User: The target is corrinoid adenosyltransferase from Candidatus Hydrogenedentes.

Target sequence: MKSQVTTKTGDDGQSDALSGERYSKGHPIMECVGLVDEFRANLALLRHVILREKTADYAAVTEFLLWLAHACLPLGSACSDPESKVPERHPVHIGPAQLEKLEAEQARLEKEVALPKAFIASASNLAAAHADVTCTVARRLERNIVRLKQAIPAFDATAVLKFVNRLSDYLFILARYLEQGEHLAMDPRLLE

Starting binder: GDAEAAARRRDLLSDMADSLYKGLYFYLKQNGLDDDDDDDDDDDVGGQLFRAKNDAKQLMEDIDNAPDAMLEEFAAKLIALIYRVSDIFARS

A model of the two together, with the target as the first chain:
């Protein structure tokens, strides 16, 4: 009992969840919260790289990426309070409206992208590369939300998992869209 | 036995399998080849790509759930699948 008391400074490898409960920094709650923060940071980098681009009108994309960055708040809160112990601290939720908005933007971009007859070995420009990096972060977040659900079965992760799964689809398509038809396909001869 | 290294290896392989899956998924969708055709013996390019898409999805799930010791076997399967897809596209 007494040996389980930890400080709130973070120097003992412990951190606070939204509920005020303390967990190790390796706990699935803390892993998911950290990955949401990493994802949000990557969205900001991606958005700013795109904003410097002057060859095309990406205003709708950069506005949507800003919305996604805001959506990271309820996403992170859901992971930080998986049993809904303090619902008043996160009254906004990821749900069907947010998923529909994400799916609509993905569909809009899909109409503008022609997928190549190839496995894409690498993104062909900086903005596409950032979108691909952000996609892998979304995928790691999804895997860790699954681990959180396994650790805390009371977590109703249904809406969050649908949303995060769709995030990786959107970011894959965004990367291809940002390449403007200039793709770097795998060349098996480079592997010889 | 570095569990952290195995976890990073698993993530890398899973992300590669997902990228292959998504490339095939969206390509098939855009070209009207994503229908619910259960004929796995389809010999045309569309059928071969559809089967490869399903194989990529299965491989991703296998990687995510496999013991650490099996990751290199799945890495070899992933590389083979990438070459198979490349060959299919080259003939189309």
């Amino acid at each position: 009992m007494k040996s389980q008391v930890t400080t709130k400074t973070g120097d003992d490898g412990q951190s606070d969840a939204l509920s005020g409960e303390r967990y190790s920094k390796g706990h699935p709650i803390m892993e998911c919260v950290g990955l949401v923060d990493e994802f949000r940071a990557n969205l900001a980098l991606l958005r700013h790289v795109i904003l410097r681009e002057k060859t095309a009108d990406y205003a709708a994309v950069t506005e949507f990426l800003l919305w996604l960055a805001h959506a990271c708040l309820p996403l992170g809160s859901a992971c930080s309070d998986p049993e809904s112990k303090v619902p008043e601290r996160h009254p906004v939720h990821i749900g069907p409206a947010q998923l529909e908005k994400l799916e609509a933007e993905q569909a809009r971009l899909e109409k503008e992208v022609a997928l190549p007859k190839a496995f894409i070995a690498s993104a062909s420009n900086l903005a596409a590369a950032h979108a691909d990096v952000t996609c892998t972060v979304a995928r790691r977040l999804e895997r860790n939300i699954v681990r959180l659900k396994q650790a805390i079965p009371a977590f109703d992760a249904t809406a969050v998992l649908k949303f995060v799964n769709r995030l990786s689809d959107y970011l894959f398509i965004l990367a291809r869209y940002l390449e403007q038809g200039e793709h770097l396909a795998m060349d098996p001869r480079l592997l010889e | 036995g570095d569990a952290e290294a195995a976890a990073r290896r698993r993530d890398l392989l899973s992300d590669m399998a997902d990228s292959l899956y998504k490339g095939l998924y969206f390509y098939l969708k855009q070209n009207g080849l994503d229908d619910d055709d259960d004929d796995d013996d389809d010999d045309d390019v569309g059928g071969q790509l559809f089967r490869a898409k399903n194989d990529a999805k299965q491989l991703m799930e296998d990687i995510d759930n496999a013991p650490d010791a099996m990751l290199e076997e799945f890495a070899a399967k992933l590389i083979a699948l990438i070459y198979r897809v490349s060959d299919i596209f080259a003939r189309s």

Model: All structures and binding effects discussed here are computed predictions, not measurements.

User: What does D15M/K22R/F89I do to the starting binder?

Model: Predicted affinity decreases sharply. Met15 still touches target Thr136 but cannot make the aspartate's salt bridges to Arg139 and Arg143. Arg22 keeps the bridge to target Asp169 while losing the hydrogen bond to Ser168, and Ile89 no longer reaches target Ala118. Any of these losses could contribute. The starting binder remains the parent sequence.

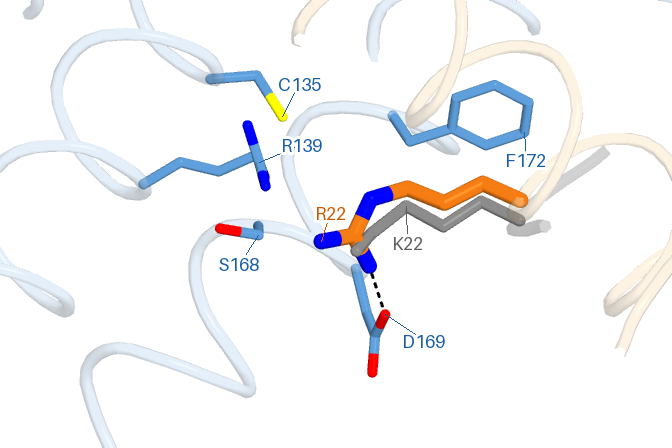
K22R is shown with the old side chain in gray, the new one in orange, and target residues including Ser168, Asp169 and Phe172 in blue. Each close-up shows one of several predicted models, with close polar atoms joined by dashes; the text follows the consensus of the predictions, so the two can differ.

User: What about D18L/Q30L/I82V?

Model: This is expected to be a much weaker binder. Leu18 gives up the salt bridge to target Arg139, and Leu30 lacks the amide that hydrogen-bonds to the target backbone at Glu110, Val113 and Leu115. The shorter Val82 falls away from target Phe119 and Met186.

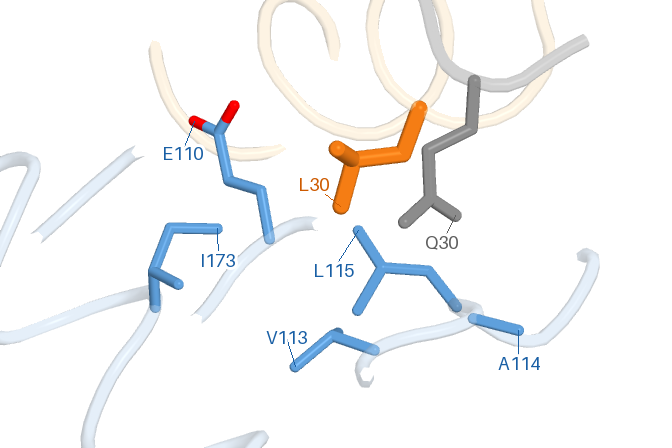
Q30L is shown beside target Glu110, Val113 and Leu115.

User: And K22I/F26I/K29V?

Model: Computed binding goes down steeply. In the parent sequence, Lys22 and Lys29 pair with target Asp169 and Glu110, while Phe26 nestles against target Leu115, Phe172 and Ile173. The variant cannot be placed reliably on the target, so its contacts are unknown. Beta-branched residues may also suit the binder's first helix poorly.

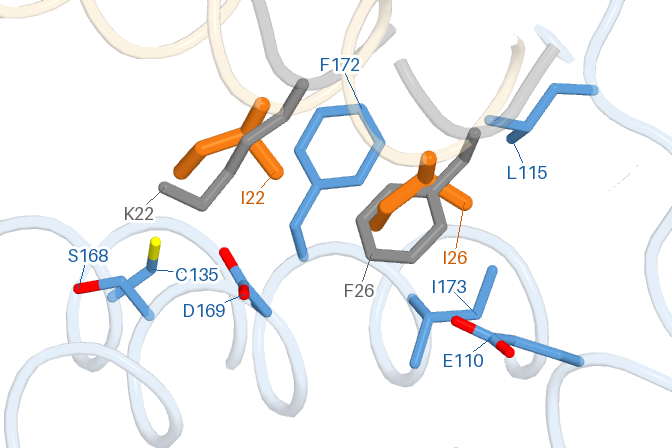
F26I and K22I appear with target Leu115, Asp169, Phe172 and Ile173.

User: How does S19R fare?

Model: It is predicted to boost binding. Ser19, on the first helix, only grazes target Phe119 and Phe172. Arginine lies against Phe119, hydrogen-bonds to the target's Ile120 backbone and forms a salt bridge with its Asp132. These gains apparently outweigh the nearby positive charge of target Arg176. S19R joins the parent sequence.

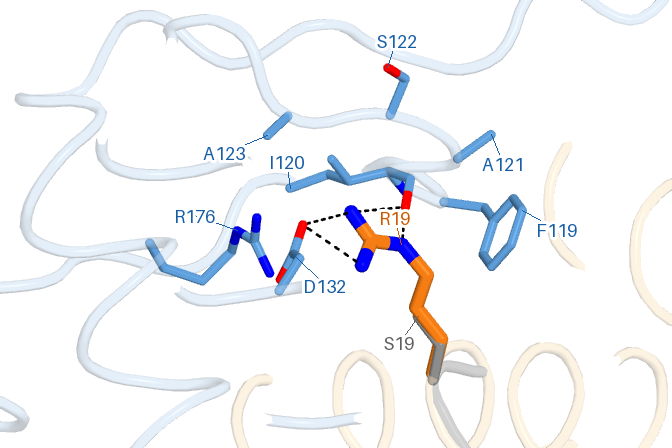
S19R is shown among target Phe119, Ile120, Asp132 and Arg176.

User: What happens with D11A/D15Q/F26V on that background?

Model: The combination is expected to reduce affinity greatly. Neutralizing binder positions 11 and 15 removes their salt bridges to the target's Arg139 and Arg143 patch. Val26 still meets target Leu115 and Ile173 but covers less than the aromatic ring, missing Glu110, Asp169 and Phe172.

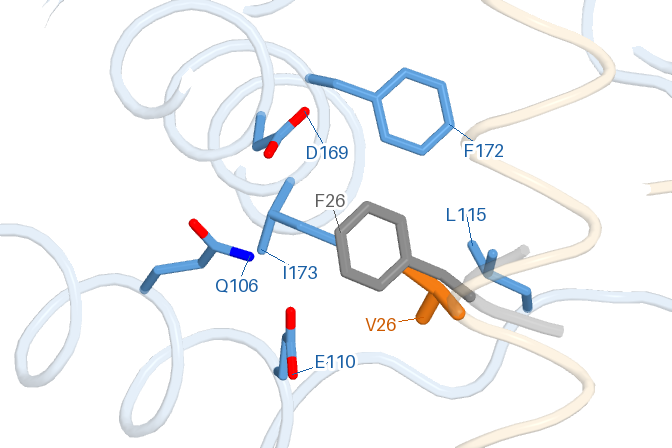
F26V is drawn with target Glu110, Leu115, Phe172 and Ile173.

User: What does D15N do alone?

Model: Predicted affinity is about unchanged, and the parent sequence keeps Asp15. Asparagine stays against target Thr136 and replaces the salt bridges with a hydrogen bond to Arg139. This suggests that the charge is dispensable here if a similarly sized polar group takes over.

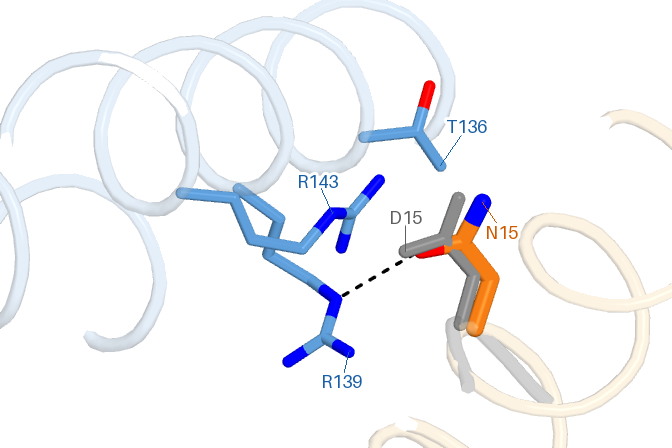
D15N is shown with target Thr136, Arg139 and Arg143.

User: And D15Y/I82M/F89L?

Model: These are predicted to diminish binding severely. On the third helix, Met82 adds target Leu191 to its contacts and Leu89 retains target Lys117 and Ala118. Tyr15, however, loses the salt bridges, and binder Ser14 loses a backbone hydrogen bond with target Arg139. A bulky ring may fit poorly there, though this round does not isolate it.

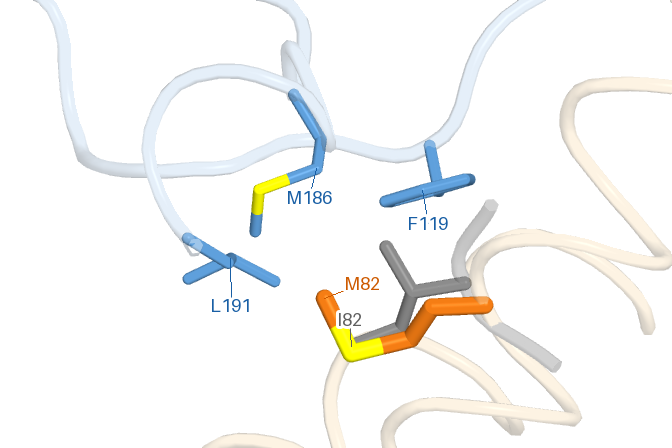
I82M appears beside target Phe119, Met186 and Leu191.

User: How does D18E/K22L/Y83N compare?

Model: Computed binding goes down. Glu18 preserves the salt bridge to target Arg139. Leu22 still touches target Phe172 but cannot bond with Ser168 or Asp169, and Asn83 gives up most of the tyrosine's contact with target Pro188 and Leu191. The latter two substitutions seem the likelier causes.

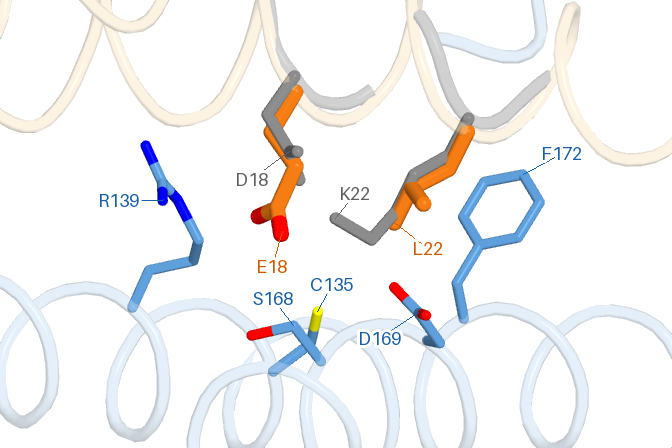
K22L and D18E are shown with target Arg139, Ser168, Asp169 and Phe172.

User: What comes of R19E/F26I/S86G?

Model: Predicted affinity decreases substantially. Reversing the charge at binder position 19 removes the links to target Asp132 and Ile120. Ile26 loses target Glu110 and Asp169, and neighboring binder Tyr27 loses target Leu115 and Pro116. Gly86 removes only a glancing contact, although glycine can also loosen a helix.

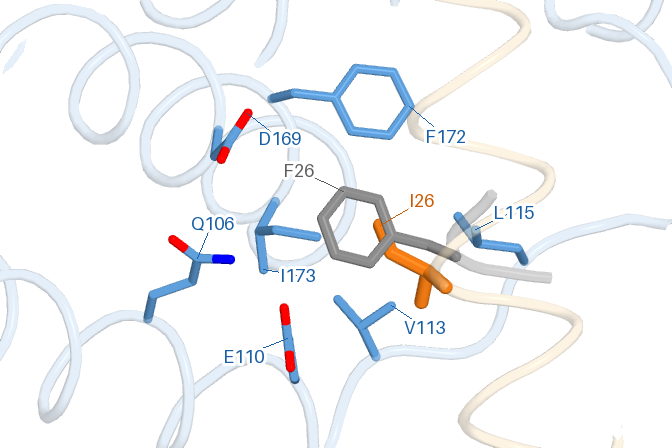
F26I is drawn among target Glu110, Leu115, Phe172 and Ile173.

User: What about D15E/D18I/L20Y?

Model: The result is expected to be a far weaker binder. Glu15 keeps its salt bridges but leaves target Thr136, while Tyr20 adds contact with target Met186. Ile18 cannot pair with the charge of target Arg139, and binder Asp11 loses its bridge to target Arg143. The added packing seems not to compensate for the disturbed acidic patch.

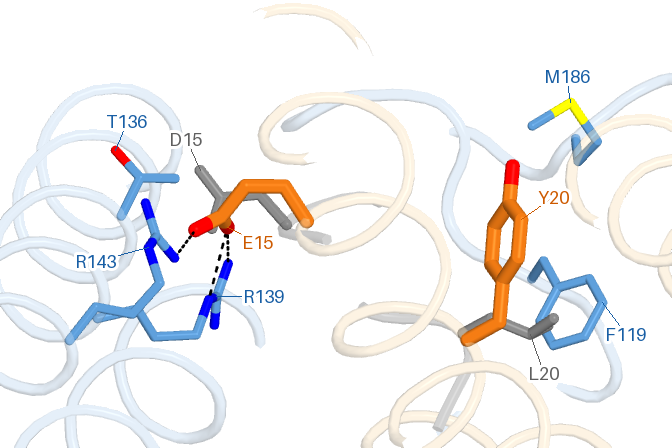
D15E and L20Y appear with target Phe119, Arg139, Arg143 and Met186.

User: And L20V/K22L/F89G?

Model: Computed binding goes down a long way. Val20 still meets target Phe119, but Leu22 again forfeits the polar bonds to target Ser168 and Asp169. Gly89 has no side chain to replace the ring resting on target Lys117 and Ala118.

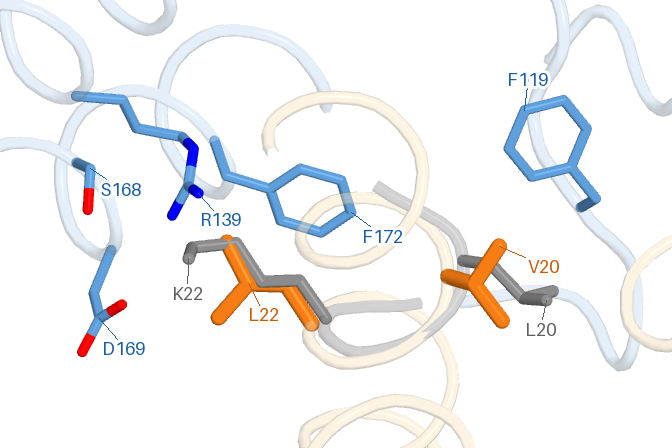
K22L and L20V are shown near target Phe119, Ser168, Asp169 and Phe172.

User: What is the effect of S14W/D18Q/Y27L?

Model: It is predicted to diminish binding markedly. Trp14 trades hydrogen bonding with target Arg139 for packing, and Gln18 offers that arginine a hydrogen bond in place of a salt bridge. Leu27 keeps target Leu115 and Lys117 but misses Pro116. Their separate costs are unclear.

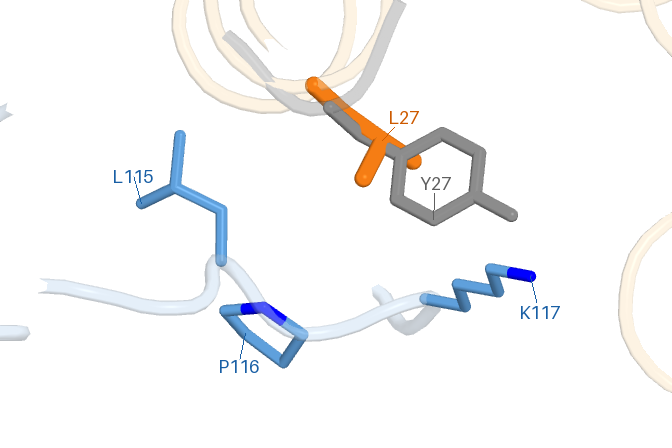
Y27L is drawn beside target Leu115, Pro116 and Lys117.

User: How about K22V/F26V/Y27T?

Model: This set is expected to reduce affinity drastically. Short, branched side chains replace the lysine that reaches target Asp169 and the rings that flank target Leu115. No dependable bound arrangement emerges, so the loss of those contacts is only a plausible explanation.

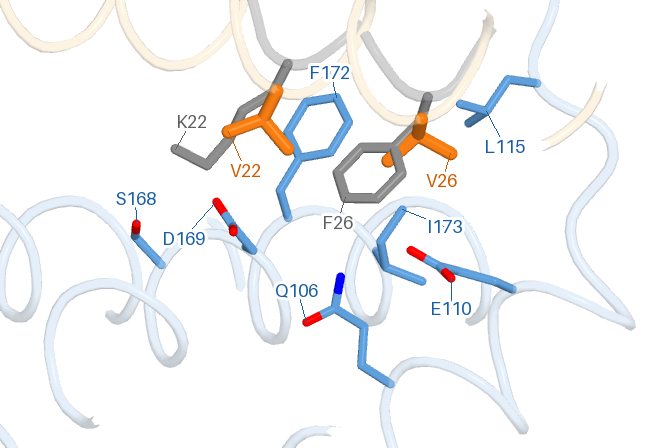
F26V and K22V appear with target Leu115, Asp169, Phe172 and Ile173.

User: What does Y83W do?

Model: Computed binding holds roughly level, so the substitution is not carried forward. Either ring rests on target Pro188, with tryptophan exchanging contact at Leu191 for Glu192. The trade appears to be even.

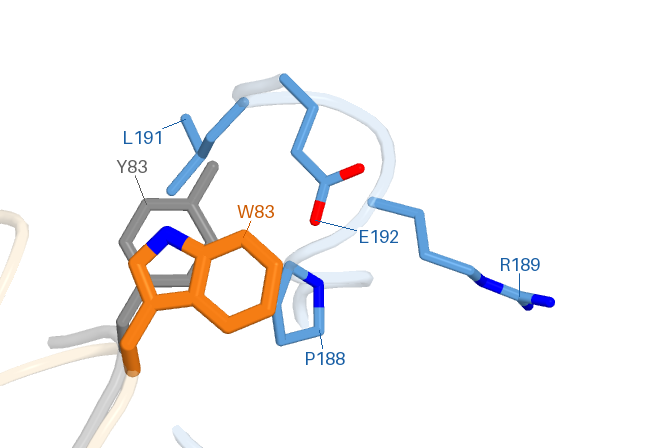
Y83W is shown with target Pro188, Leu191 and Glu192.

User: And R19N?

Model: Predicted affinity decreases. Asn19 preserves the contact with target Phe119 and the hydrogen bond to the Ile120 backbone, but loses the salt bridge to Asp132. Because this substitution comes alone, it points to that charge pair as part of the arginine's value.

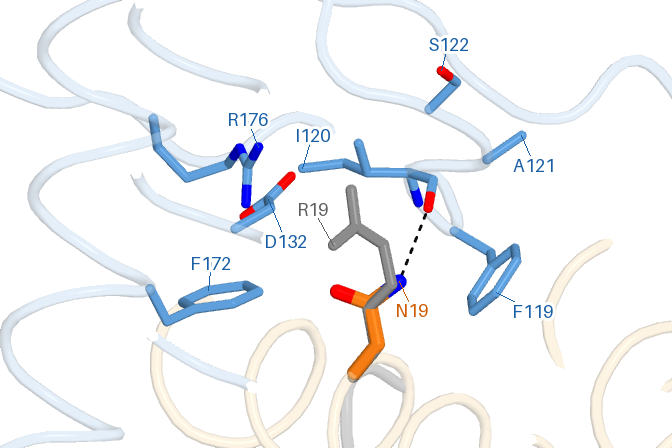
R19N is drawn among target Phe119, Ile120 and Asp132.

User: What happens with F89Y?

Model: Little change in affinity is predicted, and the parent sequence stays as it is. Tyrosine lies against target Lys117 and Ala118 just as phenylalanine does. Binder Ser92 gains a backbone hydrogen bond with that lysine, without evident benefit.

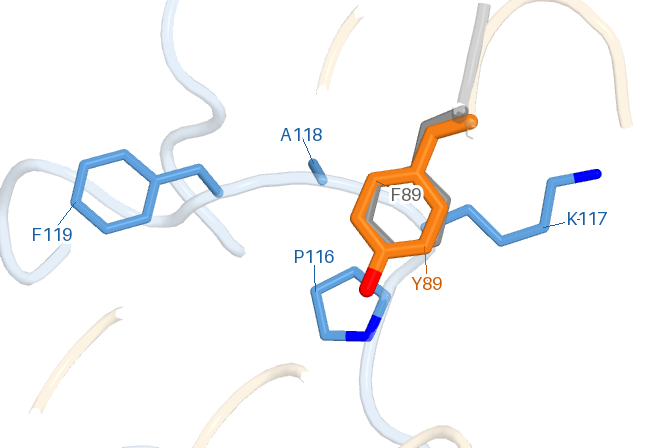
F89Y appears beside target Lys117 and Ala118.

User: How does Y25R/Y83R/F89W fare?

Model: It is expected to enhance affinity. Tyr25 has no lasting contact with the target, whereas Arg25 forms a salt bridge to target Asp169. Trp89 stays on target Lys117 and Ala118. Arg83 only brushes the surface, but binder Ile79 now meets target Leu191. The new bridge is an appealing explanation, although no variant tests it alone. All three substitutions enter the parent sequence.

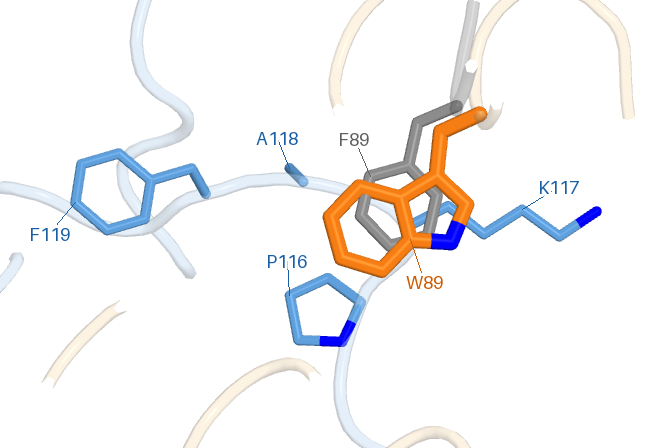
F89W is shown with target Pro116, Lys117, Ala118 and Phe119.

User: And D11E/S86F/W89F?

Model: Predicted affinity stays about the same, so these are not kept. Glu11 bridges to target Arg140 as well as Arg143, Phe86 settles on target Pro188 where serine only skims it, and Phe89 keeps the tryptophan's partners. The contacts do not explain why the additions bring no gain.

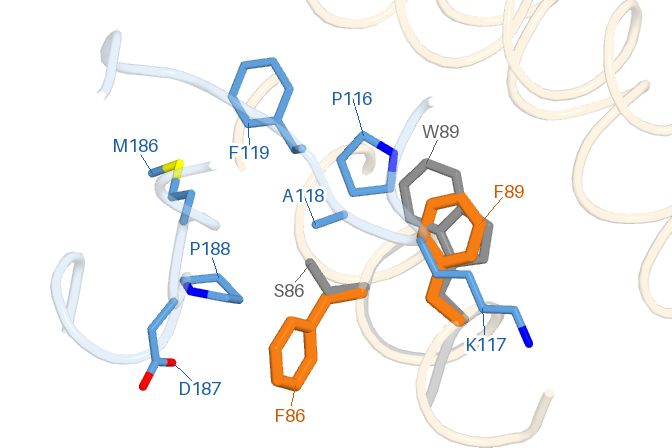
W89F and S86F are drawn with target Lys117, Ala118 and Pro188.

User: Which design is best overall, and what does this target want from a binder?

Model: The best carries S19R/Y25R/Y83R/F89W and is expected to be a much stronger binder than the start, with a confidently modelled interface.

Final sequence: GDAEAAARRRDLLSDMADRLYKGLRFYLKQNGLDDDDDDDDDDDVGGQLFRAKNDAKQLMEDIDNAPDAMLEEFAAKLIALIRRVSDIWARS

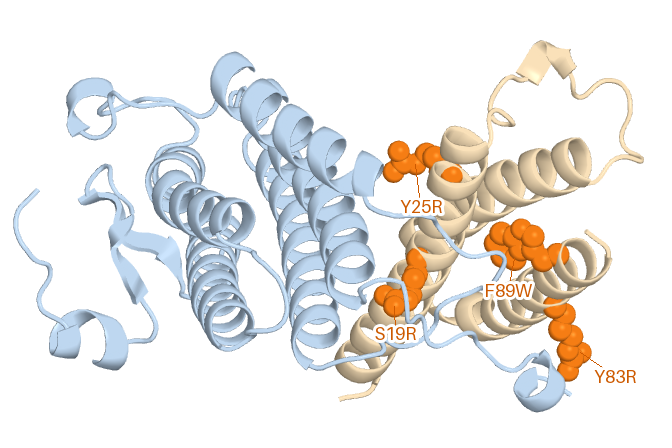
The whole final complex shows the target in pale blue and the binder in pale orange, with side chains that differ from the start as orange spheres.

The predictions favor a first helix that matches the target's charges along its length. Acidic residues at binder positions 11, 15 and 18, with a small polar residue at 14, face target Arg139 and Arg143, and position 15 also accepts asparagine. Long, positive side chains follow: Arg19 for target Asp132, Lys22 and Arg25 for target Asp169, and Lys29 for target Glu110. Arg19 has the most direct support, from single substitutions.

They also favor aromatic rings at binder positions 26 and 27 around target Leu115, and a glutamine at 30 to bond with the target backbone. Binder Leu20 and Ile82 provide hydrophobic cover for target Phe119. On the third helix, position 89 appears to accept phenylalanine, tyrosine or tryptophan, while 83 tolerates varied large side chains.

Predicted binding suffers in designs that put hydrophobic residues at binder positions 15, 18, 22 or 30, remove the positive charge at 19, or replace the rings at 26, 27 or 89 with smaller groups. Most of those warnings rest on combined substitutions, so the broad pattern is firmer than the verdict on any one residue: keep charges paired, backbone hydrogen bonds satisfied and the aromatic packing intact.